The starting design is an antibody Fv set against the regulatory protein SoxS from Alphaproteobacteria, which it meets mainly through its heavy-chain loops. All structures and outcomes here come from a structure prediction model, and none has been tested experimentally.

Target sequence: MLRAFFFMAATAFPVSALADTRLLMAEEDGCYWCAKWDAEISHIYPKTAEGRTAPLERFDLRGPQPDYQFSKRVAFTPTFLLIENGKEVGRIEGYPGEDFFWPLLGELFSRAGISLDQGS

Starting design: VH: EVQLVQSGAEVKKPGESLKISCKGSGYTSPHVVFGWVRQMPGKGLEWMGDIFLLYEYTTYSEKFKVQVTISADKSISTAYLQWSSLKASDTAMYYCARGPDYGDEKYGGSYAYWGQGTLVTVSS VL: DIVMTQTPLSLSVTPGQPASISCRSSQSLKESGLPDELHWYLQKPGQSPQLLIYKVSNRYSGVPDRFSGSGSGTDFTLKISRVEAEDVGVYYCSQSLKYPITFGQGTKVEIK

The predicted pose of the binder on its target:
Amino acid sequence: MLRAFFFMAATAFPVSALADTRLLMAEEDGCYWCAKWDAEISHIYPKTAEGRTAPLERFDLRGPQPDYQFSKRVAFTPTFLLIENGKEVGRIEGYPGEDFFWPLLGELFSRAGISLDQGS
Amino acid sequence: EVQLVQSGAEVKKPGESLKISCKGSGYTSPHVVFGWVRQMPGKGLEWMGDIFLLYEYTTYSEKFKVQVTISADKSISTAYLQWSSLKASDTAMYYCARGPDYGDEKYGGSYAYWGQGTLVTVSS
Amino acid sequence: DIVMTQTPLSLSVTPGQPASISCRSSQSLKESGLPDELHWYLQKPGQSPQLLIYKVSNRYSGVPDRFSGSGSGTDFTLKISRVEAEDVGVYYCSQSLKYPITFGQGTKVEIK
């Protein structure tokens, strides 16, 4: 009930913030592992249940910081931060390869109680 | 300054087990990758695999993935290379090396830091 | 696997003369968003390998400017403008674009 209310309140209401889930990616120029993620994941991410649920938002670690509530300083690139309603609910620091990235990301969603858009 | 110190030379017999180590220092975070590289006597360098210390996630060369185990103890910044049953053909020099750090990777995927090597001799 | 092929495998050089080592990859090392991930290492007699050139043409800290790297895609070259006694050893190229990381066979450089 409460999840469906937050998840699917995209209908003509100003409370669209109920579905404001994002995956932030902290990046920087010359970041080898950022480039590996881009090569292996970035083109498929928006087509996945994860990407539909939490669209990607990038920011440069050395530039203006986005106005979100982080649980701690972002010091590594890449860092992936799961944001729900402007607050960090989990993060992955580093990119350990695609075989490990997806289970780690799935664990973040699960611990945060965020249902994925399964399309079923 | 980053330093990698490997465990000492080993003389073993076929069938014995062995675990060698590589301890890193000069940094404060487990956001690092340790690689293992074999050099057989008179031969070139062969990448065996690496481990991302923070998550203890290992990637292997197919050639070595059933022959060795790569592991780590992030609490002491140490990576390990391990055989359950050594063969004479395992006689080689084994190097650890440190790959790209998360956060300042201007060297790309190169190995900027190398341990002194661990000579493993396996003979009857 | 990306195969790295070095030529020549051995060089005997008069001190003060130039040396050139070729490295060829079986696949292009270019990928969107990455510079060519081609590196050169030197292993001096009795020592560990050391990083010499990273990302084709960038000298690692402390490496003399007589060393230079060039190339792109599948063909790369390391040049030593004037070989000195301290430059003896085995030179390896390596790619880090794709797992597994691979090395060339090595080029042994000696003074004649």
């Amino acid at each position: 009930m409460l999840r469906a209310f937050f998840f699917m309140a995209a209908t003509a209401f100003p409370v669209s913030a109920l579905a404001d889930t994002r995956l932030l990616m902290a990046e920087e120029d010359g970041c080898y592992w950022c480039a590996k993620w881009d090569a292996e994941i970035s083109h498929i991410y928006p087509k996945t249940a994860e990407g539909r649920t939490a669209p990607l938002e990038r920011f440069d670690l050395r530039g203006p910081q986005p106005d979100y509530q982080f649980s701690k300083r972002v010091a590594f690139t890449p860092t992936f931060l799961l944001i729900e309603n402007g607050k960090e609910v989990g993060r992955i620091e580093g990119y350990p390869g695609e075989d490990f990235f997806w289970p780690l990301l799935g664990e973040l969603f699960s611990r945060a109680g965020i249902s994925l858009d399964q399309g079923s | 300054e980053v330093q990698l110190v490997q465990s000492g030379a080993e003389v073993k017999k076929p069938g014995e087990s062995l675990k060698i180590s590589c301890k890193g220092s000069g940094y404060t975070s487990p956001h690092v990758v340790f690689g293992w590289v074999r050099q057989m006597p008179g031969k070139g360098l062969e990448w065996m695999g690496d481990i991302f210390l923070l998550y203890e996630y290992t990637t292997y060369s197919e050639k070595f993935k059933v022959q060795v185990t790569i592991s780590a103890d992030k609490s002491i910044s140490t990576a390990y290379l391990q055989w359950s049953s050594l063969k004479a053909s395992d006689t080689a020099m084994y190097y650890c090396a440190r790959g790209p750090d998360y956060g300042d990777e201007k060297y790309g995927g190169s190995y900027a830091y190398w341990g002194q090597g661990t000579l493993v001799t396996v003979s009857s | 696997d990306i195969v790295m092929t070095q030529t020549p495998l051995s060089l005997s050089v008069t001190p003060g003369q130039p040396a050139s080592i070729s490295c060829r990859s079986s696949q292009s090392l270019k990928e969107s968003g990455l510079p060519d991930e081609l590196h050169w290492y030197l292993q001096k007699p009795g020592q560990s390998p050391q990083l010499l050139i990273y990302k084709v043409s960038n000298r690692y800290s402390g490496v003399p400017d007589r060393f230079s790297g060039s190339g792109s895609g599948t063909d790369f070259t390391l040049k030593i403008s004037r070989v000195e006694a301290e430059d003896v050893g085995v030179y390896y190229c390596s790619q880090s674009l794709k797992y597994p990381i691979t090395f060339g066979q090595g080029t042994k450089v000696e003074i004649k």

Binder residues are marked HC (heavy chain) or LC (light chain) and numbered sequentially along each chain; unmarked residues belong to the target. HC Phe52, HC Tyr55 and HC Tyr57 in CDR-H2 cover a hydrophobic patch formed by Ile92, Pro96, Phe100 and Leu104. CDR-H3 lies across Tyr32, Trp33 and Phe76, while the light chain meets the helix running from Tyr32 to Lys36. Each mutant is built on and compared with the parent sequence, the best design so far.

The first mutant combines HC p.Tyr57Lys with LC p.Leu34Tyr/p.Leu97Gln. HC Tyr57 rests on Pro96 and Phe100, LC Leu34 touches Ala35, and the LC Leu97 backbone hydrogen-bonds to Lys36. The calculation strongly disfavors the mutant and cannot place it reliably. A charge on the hydrophobic patch may be costly, but the three effects cannot be separated.

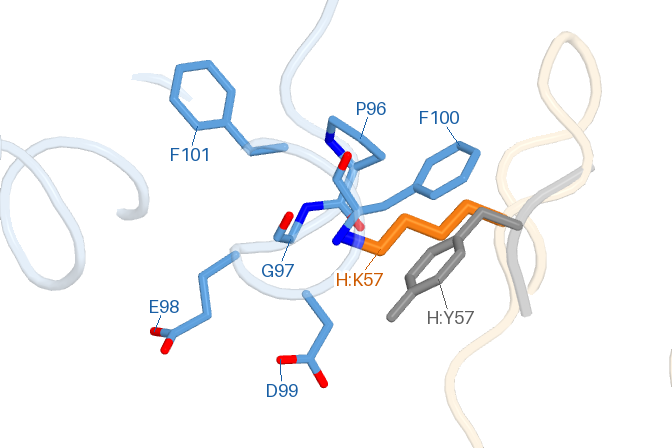
HC p.Tyr57Lys is overlaid on the parent pose near Pro96 and Phe100, with the old side chain gray, the new one orange and target residues blue. The close-ups each come from a single predicted structure, whose polar contacts are dashed; the text goes by what most predictions agree on, which may be fewer bonds.

LC p.Lys98Tyr replaces a CDR-L3 lysine that only grazes Lys36. It is heavily disfavored, and its pose is uncertain. So slight a contact does not explain the loss.

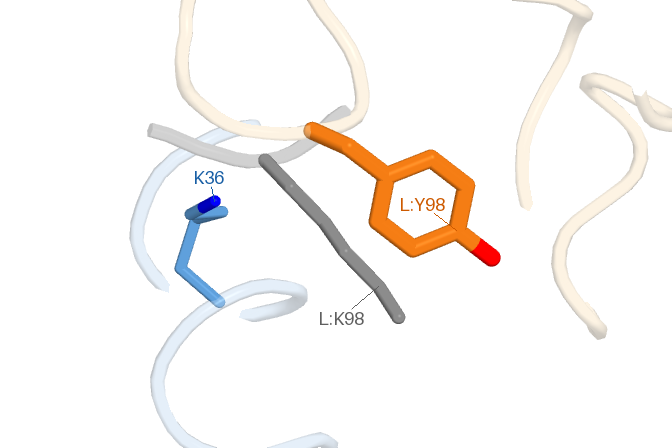
LC p.Lys98Tyr is shown beside Lys36.

HC p.Phe52Thr removes a ring that lies against Gly94 and Pro96. This mutant is disfavored by a wide margin, with no dependable pose. The small, polar threonine probably cannot cover that loop as phenylalanine does.

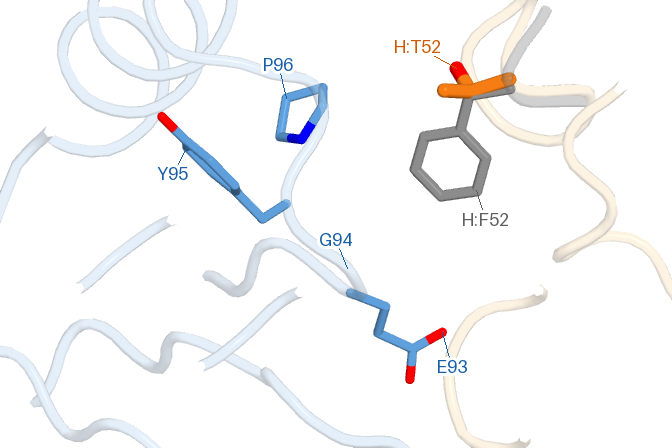
HC p.Phe52Thr appears with the stretch from Glu93 to Pro96.

In HC p.Tyr55Val/p.Tyr57Phe/p.Gly103Arg, two loops change. HC Tyr55 contacts Ile92, Pro96 and Leu104 and hydrogen-bonds to the Glu93 backbone, HC Tyr57 covers Pro96 and Phe100, and HC Gly103 pairs backbone to backbone with Thr77. The combination is strongly disfavored and has no clear placement. Loss of the HC Tyr55 contacts or crowding by arginine could be responsible.

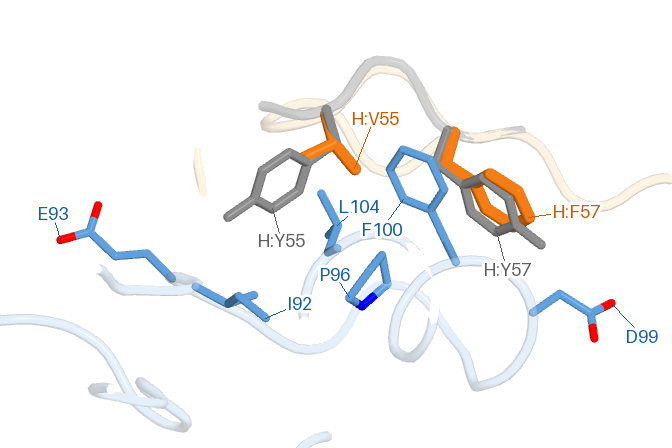
HC p.Tyr55Val/p.Tyr57Phe is overlaid on the parent pose near Ile92, Pro96, Phe100 and Leu104.

LC p.Leu34Lys alters the CDR-L1 leucine next to Ala35. The calculation disfavors it sharply, leaving the new contacts undefined. A branched hydrophobic side chain may suit this helix surface better than a long, flexible, charged one.

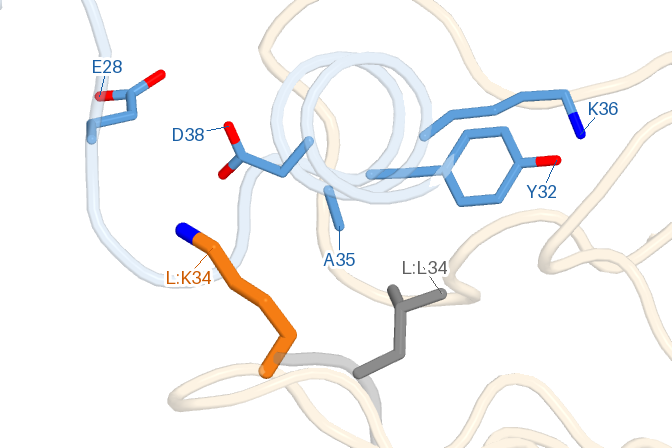
LC p.Leu34Lys is drawn with Tyr32, Ala35 and Lys36.

HC p.Tyr55Gly comes together with LC p.Lys98Asn/p.Tyr99Phe. In the parent sequence, HC Tyr55 sits on the hydrophobic patch, LC Lys98 brushes Lys36 and LC Tyr99 leans on Trp33. The mutant is greatly disfavored, and no reliable complex emerges. Deleting the HC Tyr55 side chain is a plausible cause, though either LC mutation could contribute.

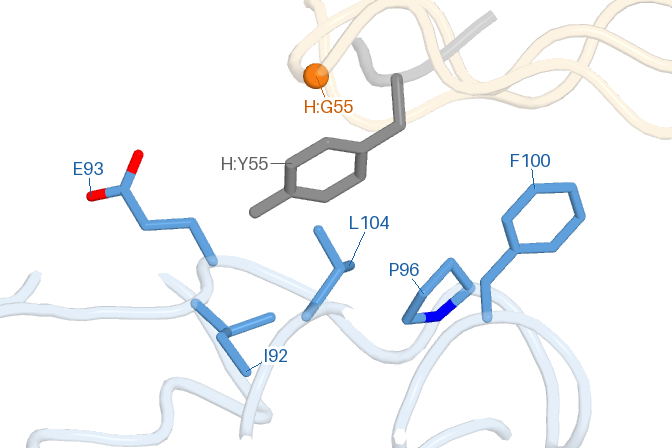
HC p.Tyr55Gly is shown among Ile92, Glu93, Pro96 and Leu104.

HC p.Gly109Ile adds a side chain where CDR-H3 only just reaches Tyr32. It is strongly disfavored by the calculation, without a settled pose. The contacts offer little explanation; branching so near the backbone may distort the loop.

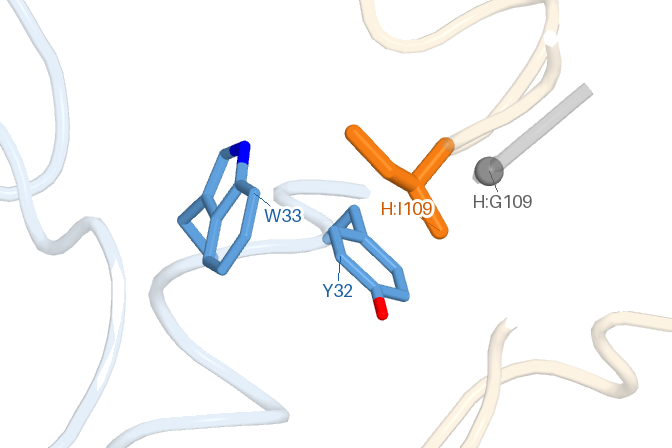
HC p.Gly109Ile appears beside Tyr32 and Trp33.

HC p.Phe52Met/p.Tyr55Gly/p.Tyr102Asn replaces three rings. The first two share Pro96, while HC Tyr102 touches Trp33, Phe76, Thr77, Pro78 and Gly94 and hydrogen-bonds to the Tyr95 backbone. The calculation heavily disfavors the set and gives no trustworthy placement. The combined loss of nonpolar surface is the likely reason.

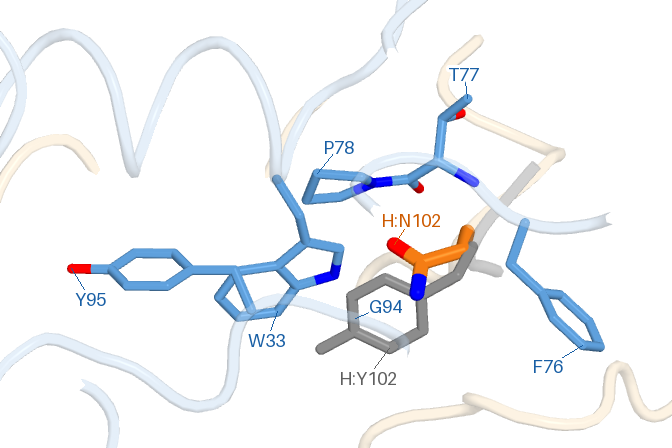
HC p.Tyr102Asn is drawn with Trp33, Phe76, Pro78 and Tyr95.

HC p.Tyr55Arg changes only the tyrosine that spans Ile92, Pro96 and Leu104 and bonds to the Glu93 backbone. The mutant is disfavored by a large margin, and its pose is unresolved. Arginine can donate hydrogen bonds, but its charge presumably fits poorly among these nonpolar side chains.

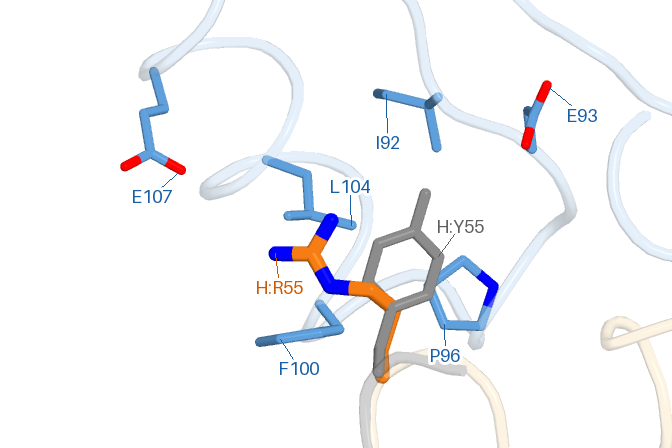
HC p.Tyr55Arg is overlaid on the parent pose near Ile92, Glu93, Leu104 and Glu107.

LC p.Ser32Asp affects a CDR-L1 serine with no lasting target contact. The calculation strongly favors it, and it becomes the parent sequence. The aspartate merely skims Ala39, but the binder shifts: HC Phe52 reaches Phe100, HC Tyr57 reaches Pro103, and HC Tyr55 hydrogen-bonds to the Arg91 backbone. Both tyrosines leave Pro96, and HC Val33 leaves Trp33. The gain seems to come from this reseating, although the contacts do not show why aspartate causes it.

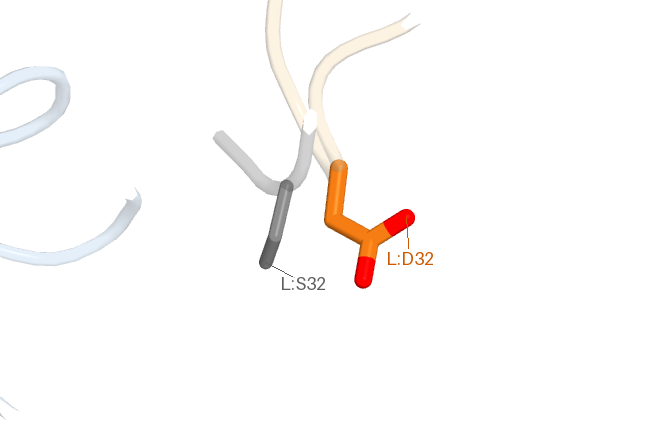
LC p.Ser32Asp is shown with the previous binder overlaid on the new pose.

HC p.Asp101Tyr exchanges a CDR-H3 residue whose backbone hydrogen-bonds to Trp33. This mutation is favored and carried forward. The tyrosine has no steady target partner, but HC Val33 and HC Pro100 now meet Pro96, and HC Tyr102 regains its bond to the Tyr95 backbone. The benefit is probably indirect, through the shape of the loop.

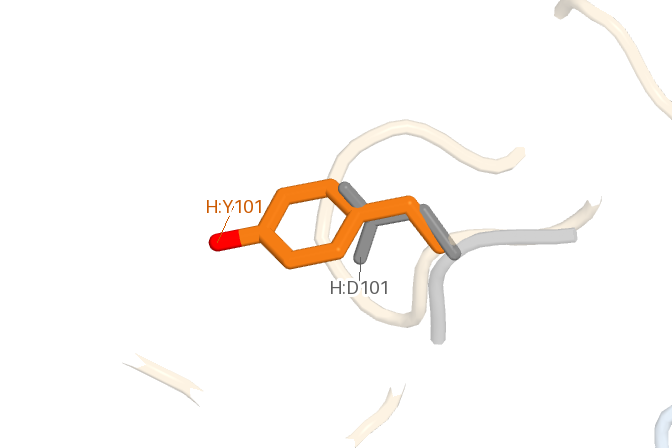
HC p.Asp101Tyr is shown with no target residue near enough to draw.

LC p.Leu34Met swaps a leucine that now lies against Tyr32, Ala35 and Lys36. It is strongly disfavored, so leucine stays. Methionine touches the same residues, yet the pose moves. Some contacts form, including HC Tyr55 with Phe100, while HC His31 loses its packing against Glu93, HC Val33 against Pro96 and HC Phe52 against Leu104. Together with the lysine mutant, this suggests that leucine's shape matters beyond its hydrophobicity.

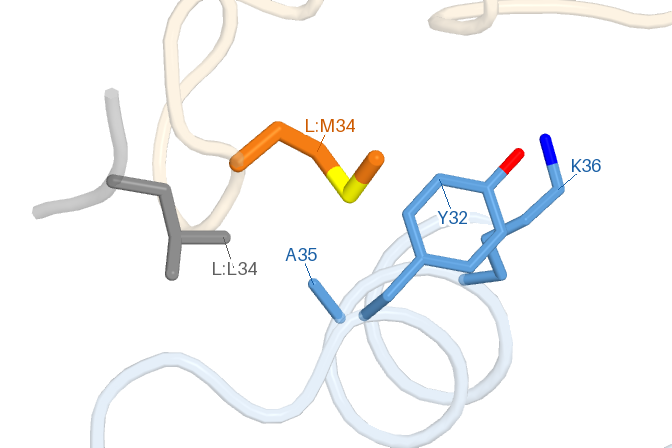
LC p.Leu34Met appears with Tyr32, Ala35 and Lys36, the previous binder overlaid on the new pose.

LC p.Glu37Val removes a carboxylate from a position that hydrogen-bonds to Tyr32. The calculation disfavors it heavily, and the parent sequence stands. Valine still touches Tyr32, but the binder shifts, gaining some packing while losing that of HC His31 on Glu93, HC Val33 on Pro96 and HC Phe52 on Phe100. The hydrogen bond likely helps orient the whole Fv.

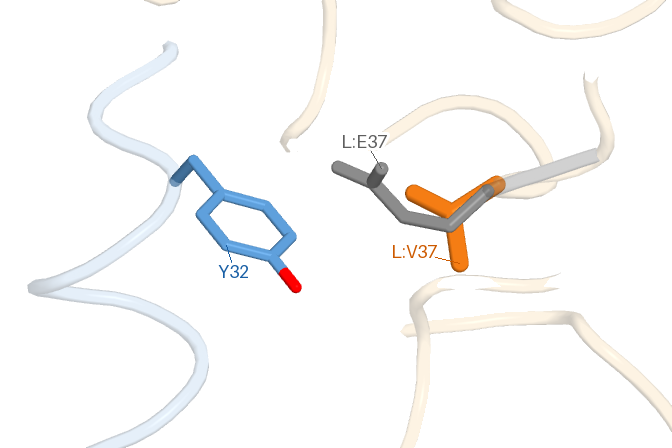
LC p.Glu37Val appears beside Tyr32, the previous binder overlaid on the new pose.

HC p.Tyr102Met/p.Glu105Pro/p.Gly109Arg reworks CDR-H3. HC Tyr102 contacts Trp33, Gly94 and Tyr95, HC Glu105 lies on Tyr32 and Trp33, and HC Gly109 grazes Trp33. The mutant is favored by the calculation, and all three mutations are kept. Methionine gives up the Tyr95 hydrogen bond but adds Phe76 and Pro96 to the packing, and proline retains both aromatic neighbors. Arginine extends along Trp33 and Lys36, forming a salt bridge with Glu40 and a hydrogen bond to the Pro96 backbone. These gains may outweigh its closeness to the positive Lys36, though no single mutation can be credited.

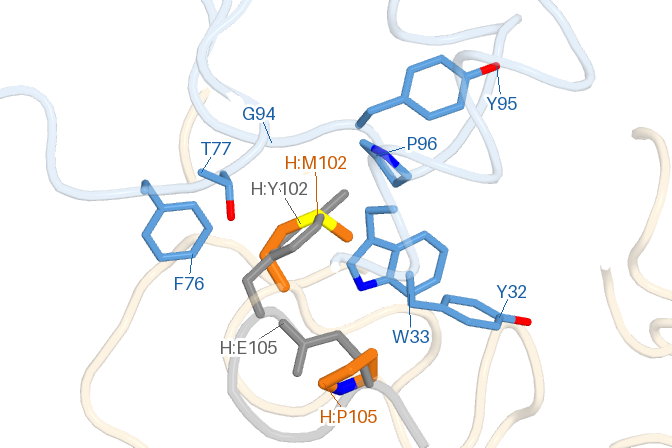
HC p.Tyr102Met/p.Glu105Pro is drawn with Tyr32, Trp33, Phe76, Tyr95 and Pro96.

This mutant is the best design overall and is strongly favored over the start, with a confidently predicted interface. It carries HC p.Asp101Tyr/p.Tyr102Met/p.Glu105Pro/p.Gly109Arg and LC p.Ser32Asp.

Final design: VH: EVQLVQSGAEVKKPGESLKISCKGSGYTSPHVVFGWVRQMPGKGLEWMGDIFLLYEYTTYSEKFKVQVTISADKSISTAYLQWSSLKASDTAMYYCARGPYMGDPKYGRSYAYWGQGTLVTVSS VL: DIVMTQTPLSLSVTPGQPASISCRSSQSLKEDGLPDELHWYLQKPGQSPQLLIYKVSNRYSGVPDRFSGSGSGTDFTLKISRVEAEDVGVYYCSQSLKYPITFGQGTKVEIK

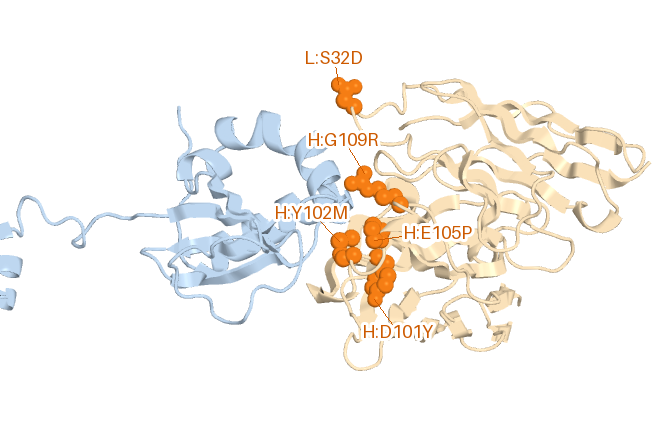
The whole final complex shows the target in pale blue, the binder in pale orange and the side chains that differ from the start as orange spheres.

Against SoxS, the predictions favor aromatic cover of the patch around Ile92, Pro96, Phe100 and Leu104. Single mutants support HC Phe52 and HC Tyr55, the latter also bonding to the target backbone; HC Tyr57 is tested only in combinations. Around Tyr32, Trp33 and Phe76, they favor nonpolar HC Met102 and HC Pro105 as a set with HC Arg109, which is long enough to reach Glu40. Along the Tyr32 helix, they prefer the branched LC Leu34 and the hydrogen-bonding LC Glu37. LC Lys98, which ends up paired with Glu98, also appears worth keeping, as do LC Asp32 and HC Tyr101, which seem to act through pose and loop shape.

The predictions argue against shrinking or charging the CDR-H2 aromatics, putting isoleucine at HC position 109, exchanging LC Leu34 for a long flexible side chain, or removing the polar link to Tyr32.